# Nanobody mutations against a bacterial glyoxalase-family protein

The target is a bacterial glyoxalase/fosfomycin resistance/dioxygenase domain-containing protein: MELGAFSISLNVSNIEKSKNFYEALGFVITGGDISQKWLILRNGDSTTIGLFEGMFEKNMLTFNPGWNNQAKEVNPFNDIRQIQKELMSKGIALDAIIDENSSGPAHISLKDPDGNPVLIDQHR

The starting nanobody, numbered sequentially along its chain: QVQLQESGGGLVQAGGSLRLSCVASGRISVIDLMVWFRQAPGKERKFVAAITYEGKNYAESVKGRFTISRDNAKNTVHLQMNSLKPEDTAVYYCHSFDYFKPEEYWGKGTQVTVSS

Predicted structure:
């Protein structure tokens, strides 16, 4: 089972300081607007983080089936309904569930055992 | 493509209430992170409220007066605005994010005008 591209959304208290920190680590801004208190940053061609000041409390892990970490489409890929079925068969509790008879874009959400939010978001 | 449509704006007296709606359509389920921003004339867009699957957050200037909510079955996010003040006058925008295609999903906005 492959979940696709990975990113993490970080709740930050001061986006200017966080921007400077991640830029010092070699991240570059690829999206967002600092005056709107959000930025998307990438390091190399494989690592993506989002910085958000005051929009949510918990950092959030996101996976995108059908995409790779280089933001390119992957074919074939594990459809999210297949992912949902497999997780449920393993006894994993889901906060959002998809109609298994549907197709195309969809999302499921869950929490890990420590309450960290995980989103699986299929865009195709 | 993703399309966002704001509605519910208008003219209201100070102390009044308005309820804004943002309806999403297209390829995306807009539920993962939805954010309301506002833009006063000659100013930059500023954060108002956000909703995720795990919670809600508000700017300090609206906390206790505004409530964000969503109806996943209708792909709709609402902003209930109570105790409105003249400084709440702005165009209100809903927004959805895409981290891997750096395209931003914005609505066209809805005008809120609060008279004193």
């Amino acid at each position: 089972m492959e979940l696709g591209a990975f990113s993490i959304s970080l709740n930050v208290s001061n986006i200017e300081k966080s921007k400077n920190f991640y830029e010092a680590l070699g991240f570059v801004i690829t999206g967002g607007d600092i005056s709107q208190k959000w930025l998307i940053l990438r390091n190399g061609d494989s690592t993506t983080i989002g910085l958000f000041e005051g929009m949510f409390e918990k950092n959030m892990l996101t996976f995108n089936p059908g995409w790779n970490n280089q933001a390119k489409e992957v074919n074939p890929f594990n459809d999210i309904r297949q992912i949902q079925k497999e997780l449920m068969s393993k006894g994993i509790a889901l906060d959002a569930i998809i109609d298994e008879n549907s197709s195309g874009p969809a999302h499921i959400s869950l929490k890990d055992p420590d309450g960290n939010p995980v989103l699986i978001d299929q865009h195709r | 493509q993703v399309q966002l449509q704001e509605s519910g704006g208008g003219l209201v007296q100070a102390g009044g209430s308005l309820r804004l709606s943002c309806v999403a359509s297209g390829r995306i389920s807009v539920i993962d992170l939805m954010v309301w921003f506002r833009q006063a004339p000659g100013k930059e867009r500023k954060f108002v409220a956000a909703i995720t699957y795990e919670g809600k957050n508000y700017a300090e200037s609206v906390k206790g007066r505004f409530t964000i909510s969503r109806d996943n079955a209708k792909n709709t996010v609402h902003l209930q605005m109570n105790s409105l003040k003249p400084e709440d006058t702005a165009v209100y925008y809903c927004h959805s994010f895409d981290y891997f295609k750096p395209e931003e999903y914005w609505g066209k906005g809805t005008q809120v005008t609060v008279s004193s």

Nothing here is measured; all structures and effects on binding are predicted.

## Step 1: L33E

The binder's L33, in CDR1, rests against target F52 and F56. L33E may render the binder far less potent than the starting design. The variant has no reliable placement on the target, plausibly because a charged carboxylate is costly to bury against aromatic rings. L33 stays.

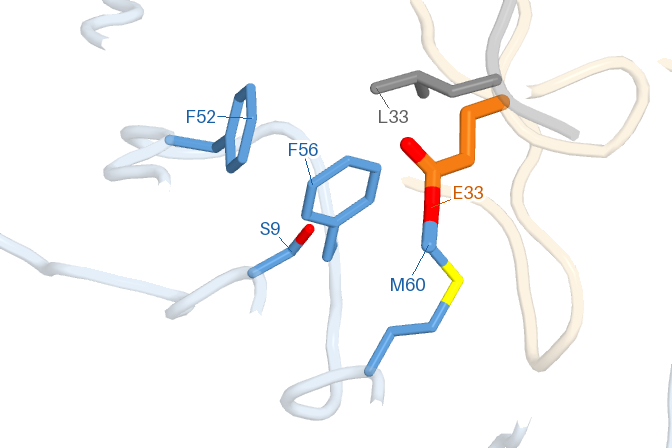
L33E beside target S9, F52, F56 and M60, with the old side chain gray, the new one orange and target residues blue. The close-ups each come from a single predicted structure, whose polar contacts are dashed; some don't hold up in repeat predictions, and the text doesn't count them.

## Step 2: Y99F

In CDR3, Y99 hydrogen-bonds to target S9 and contacts I40 and F52. The Y99F variant probably binds about as well as the running best. Phenylalanine gives up the hydrogen bond and I40 but reaches target F56 and M60, which may compensate in this pose. Y99 is retained.

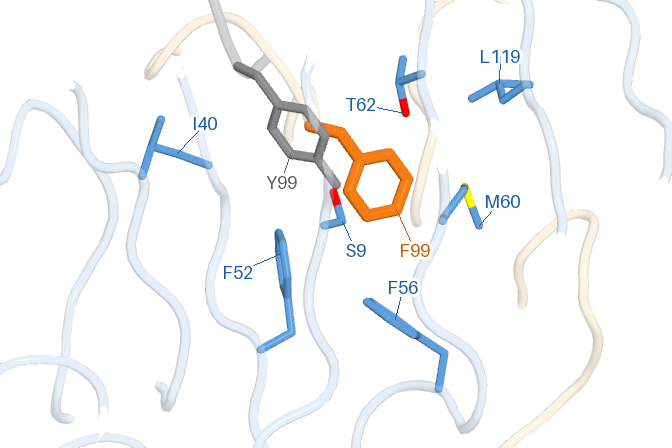
Y99F with target S9, I40, F52, F56 and M60.

## Step 3: F100S

The neighboring binder residue, F100, lies against target A5, F6, S7, T48, N64 and A71. F100S against the running best: much weaker, by prediction. No dependable pose emerges, and serine is presumably too small and polar to cover this surface. The mutation is dropped.

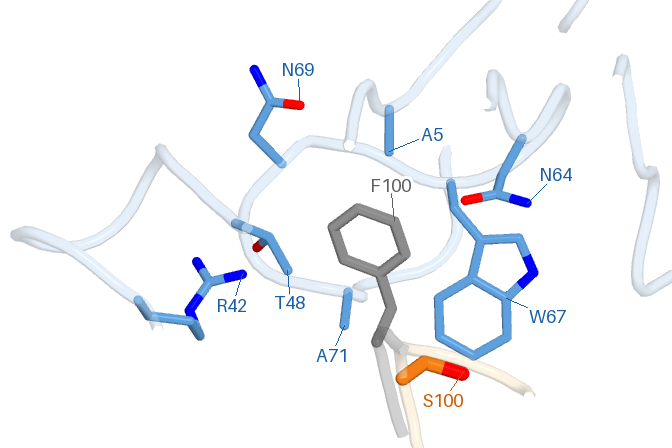
F100S with target A5, T48, N64 and A71.

## Step 4: F100M

Methionine now replaces the same ring, which spans the target's A5–S7 strand, T48, N64 and A71. For F100M, the computed strength of binding grows greatly. M100 touches target T48 and W67, and the binder shifts. Its V30 meets target H107 and L119 and makes a backbone hydrogen bond to D121, while its D32 escapes the like charge of D121. A flexible hydrophobic side chain may permit this better seating. F100M joins the running best.

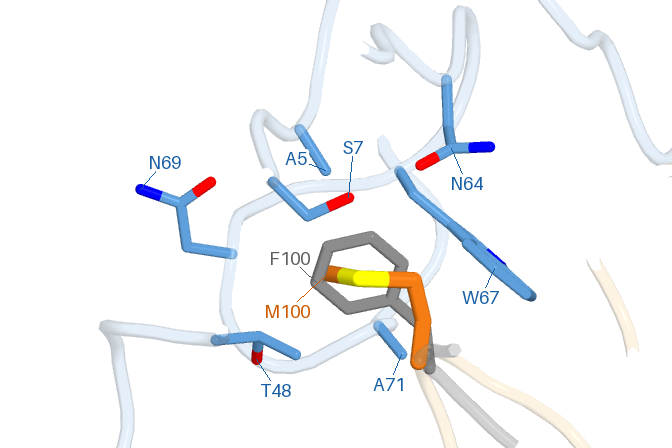
F100M with target S7, T48, N64 and W67.

## Step 5: L33I

In the shifted pose, the binder's L33 contacts target W38 and F52. L33I appears beneficial to predicted binding. Isoleucine keeps W38 and exchanges F52 for I40, so its branching may suit this hydrophobic patch better. The binder's S29 also gains a hydrogen bond to target D121, as those from the V30 and I31 backbone disappear. L33I is carried forward.

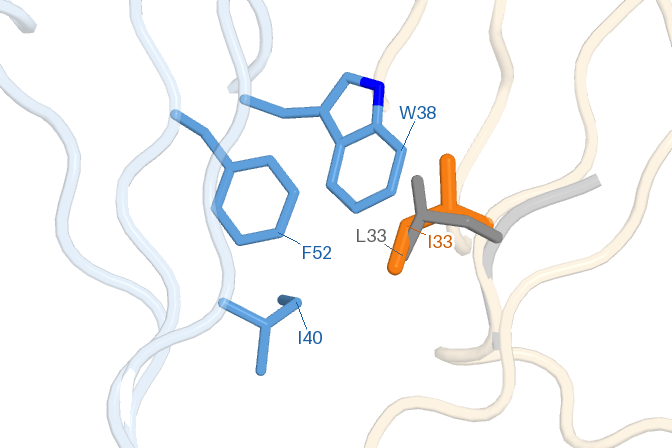
L33I with target W38, I40 and F52.

## Step 6: K56T

K56, in CDR2, only grazes target G54 and M55. With K56T present, the binder's hold is expected to loosen sharply. Threonine still brushes M55, so local contacts hardly explain the result. An indirect effect is possible, since the binder's N57 loses its hydrogen bond to the target's Q36 backbone. K56 stays.

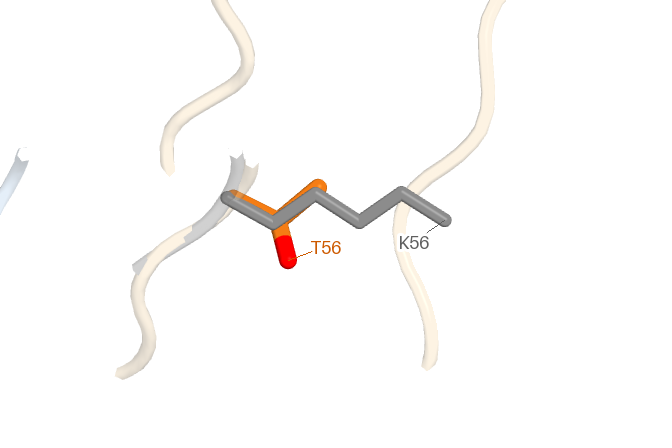
K56T, with the old binder laid onto the new pose and no target residue close enough to draw.

## Step 7: I33F

The binder's I33 sits against target W38 and I40. I33F may render the binder far less potent than the running best. Its placement becomes uncertain, suggesting that a rigid ring is too bulky here despite being hydrophobic. I33 is kept.

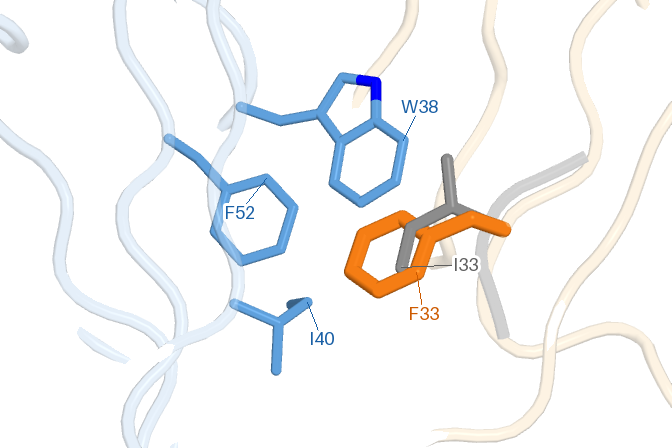
I33F, laid onto the earlier design's pose, with target W38, I40 and F52.

## Step 8: E103D

E103, in CDR3, has no lasting contact with the target. The E103D variant probably binds much worse. Aspartate makes no steady contact either, yet the binder moves and its I33 leaves target W38 and I40. The shorter side chain might alter the loop's shape, but the contacts reveal no cause. E103 remains.

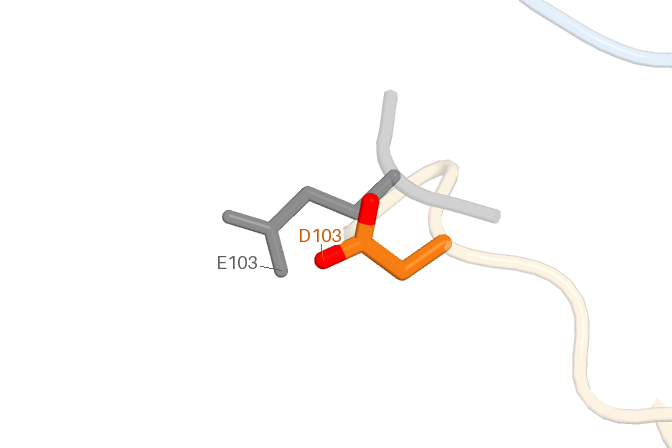
E103D, with no target residue close enough to draw.

## Step 9: Y99F

The binder's Y99 now lies among target S7, I40, T48, G50 and F52, hydrogen-bonding to S9 and the backbone of I8 and G50. Y99F against the running best: predicted to be far weaker. Phenylalanine touches only target F52 and M60, and the pose changes. The hydroxyl was dispensable in step 2 but now seems to anchor the loop, so a mutation's effect can depend on its background. Y99 stays.

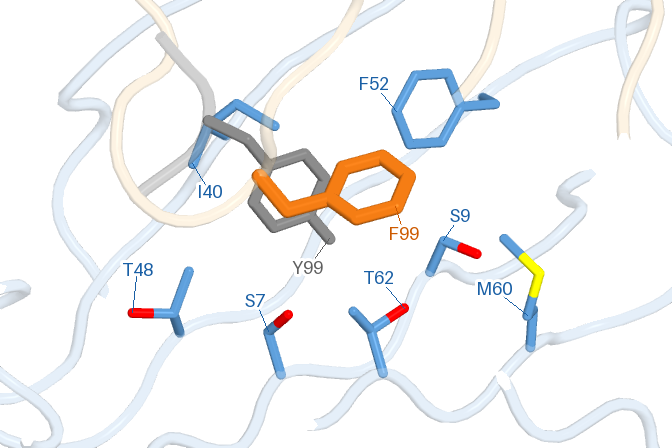
Y99F with target S7, S9, I40, T48, F52 and M60.

## Step 10: S29T

S29, in CDR1, hydrogen-bonds to target D121 and H123. For S29T, the modelled strength of binding shrinks drastically, and no trustworthy pose is found. Threonine keeps a hydroxyl, but its extra methyl may crowd the site or misdirect those bonds. The running best is unchanged.

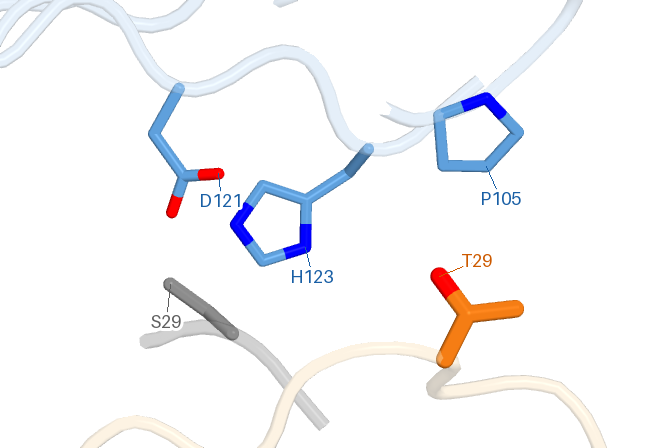
S29T, laid onto the earlier design's pose, with target P105, D121 and H123.

## Step 11: I31N

I31, also in CDR1, leans on target L119. I31N appears strongly detrimental to predicted binding. Asparagine meets target H107 instead, and the shifted binder brings its D32 near target D121 again. Losing a hydrophobic contact and regaining that repulsion could both contribute. I31 is retained.

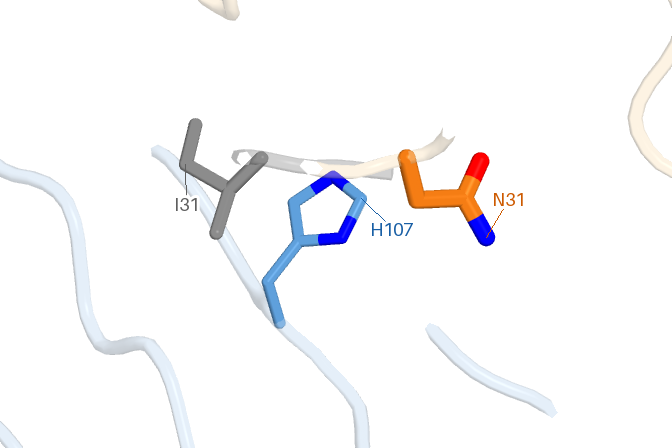
I31N beside target H107, with the old binder laid onto the new pose.

## Step 12: I33T

Threonine replaces the binder's I33, the partner of target W38 and I40. With I33T present, the binder's hold should loosen greatly, by prediction. T33 merely skims target F56. It shares isoleucine's branching but is smaller and polar, so branching alone seems insufficient. I33 stays.

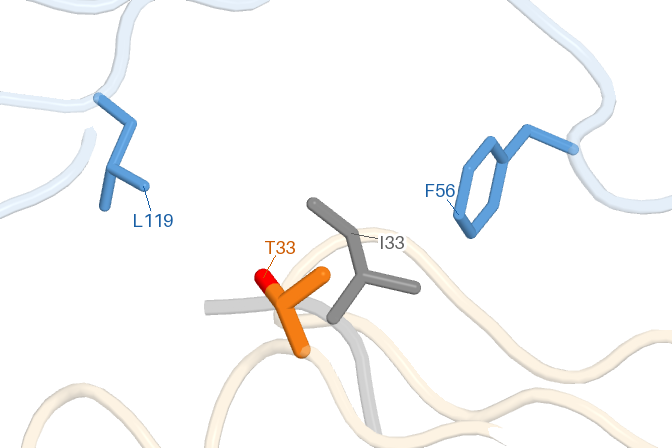
I33T with target F56 and L119, the old binder laid onto the new pose.

## Step 13: R27S

R27, in CDR1, runs along target P105, H123 and R124 and hydrogen-bonds to the H123 backbone. R27S may render the binder much less potent. The complex has no convincing pose, perhaps because serine cannot reach across to these residues. The mutation is discarded.

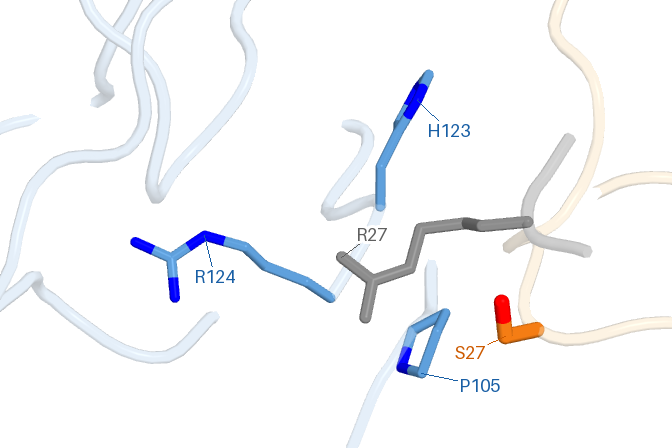
R27S with target P105, H123 and R124.

## Step 14: M100S

The binder's M100 contacts target T48 and W67. The M100S variant probably binds far worse, and its placement is unresolved. Together with step 3, this suggests that methionine's advantage involves hydrophobic contact as well as removal of the ring. M100 is kept.

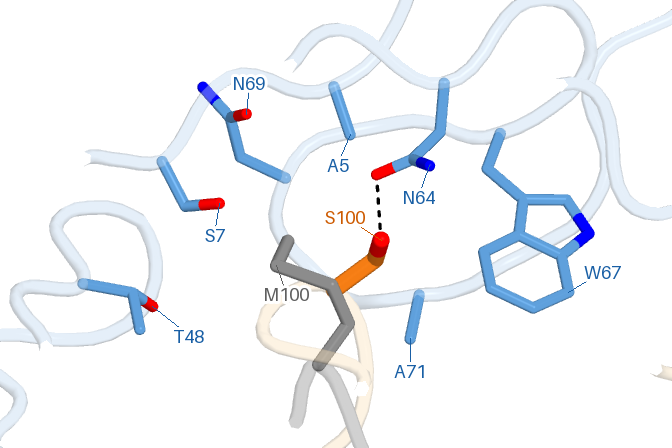
M100S with target T48, N64 and W67.

## Step 15: N57S

N57, in CDR2, hydrogen-bonds to the target's Q36 backbone and touches K37 and M55. N57S against the running best: stronger, as computed. Serine preserves the hydrogen bond and the M55 contact while leaving K37. A smaller polar group may fit more easily, though the contacts show no clear gain. N57S enters the running best.

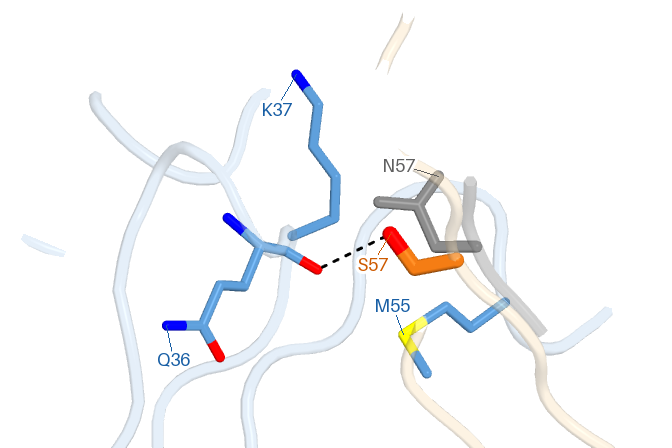
N57S with target Q36, K37 and M55.

## Step 16: R27N

In the current design, the binder's R27 rests on target P105. For R27N, predicted binding strength falls steeply, and the pose cannot be assigned reliably. Asparagine, like serine, lacks arginine's length and positive charge, and either loss could matter. R27 stays.

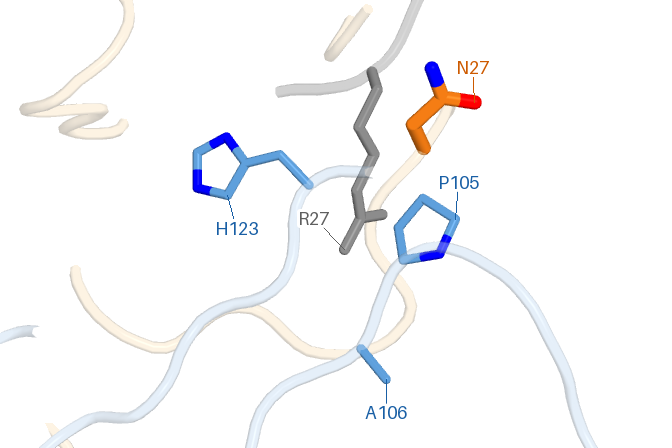
R27N with target P105, A106 and H123.

## Step 17: Y53W

Y53, in CDR2, nestles against target F56, M60 and L119. Y53W appears inconsequential for predicted binding. Tryptophan keeps F56 and M60 and trades L119 for S109, so either aromatic ring seems able to cover this patch. Y53 is retained.

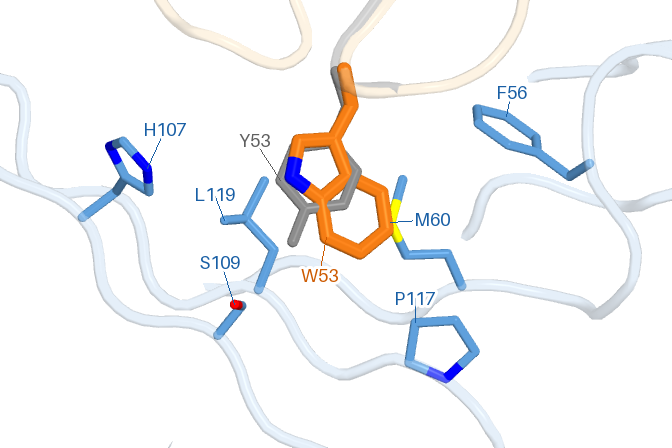
Y53W with target F56, M60, S109 and L119.

## Step 18: A50M

A50, in CDR2, lightly touches target W38 and M55. With A50M present, the binder's hold is predicted to loosen. Methionine contacts both more fully, but the binder's Y53 loses target F56, so the added bulk may disturb neighboring contacts. A50 stays.

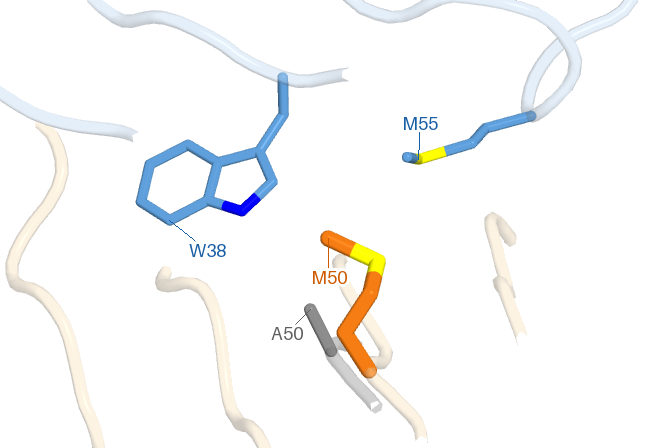
A50M with target W38 and M55.

## The final design

The best design overall is L33I/N57S/F100M, with a confidently modelled interface and much stronger predicted binding than the start: QVQLQESGGGLVQAGGSLRLSCVASGRISVIDIMVWFRQAPGKERKFVAAITYEGKSYAESVKGRFTISRDNAKNTVHLQMNSLKPEDTAVYYCHSFDYMKPEEYWGKGTQVTVSS

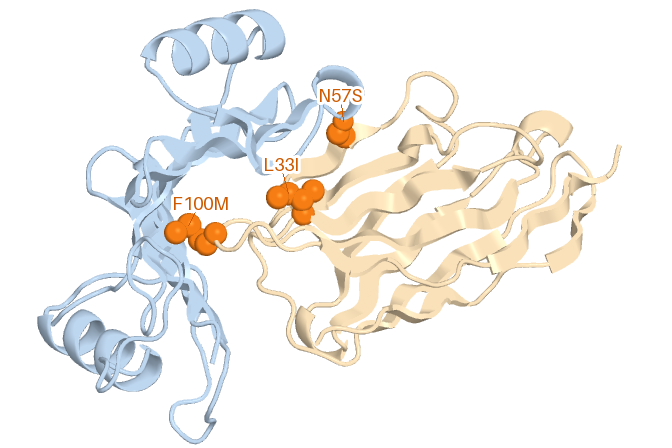
The final complex, with the target pale blue, the binder pale orange and the side chains that differ from the start as orange spheres.

## What this target wants from a binder

The predictions favor hydrophobic side chains of the right size and shape on the target's strands. Binder position 33 does best with isoleucine against target W38 and I40, and position 100 with methionine against T48 and W67. Binder I31 covers target L119, while position 53 accepts tyrosine or tryptophan against F56 and M60. Binder F97 also lies on target W38 and I40, though no mutation tests it.

Among polar contacts, the predictions favor the binder's Y99, whose hydroxyl appears to tie it to target S9 and nearby backbone in the final pose. They also favor serine at binder position 57 beside the target's Q36 backbone, serine at 29, and arginine at 27 against target P105.

The changes they disfavor in the binder are polar replacements at 31, 33 and 100, extra bulk at 29, 33 and 50, and short side chains at 27. Poses that bring binder D32 near target D121 also look less favorable. Even the binder's K56 and E103, with little or no target contact, are best left as they are on this evidence.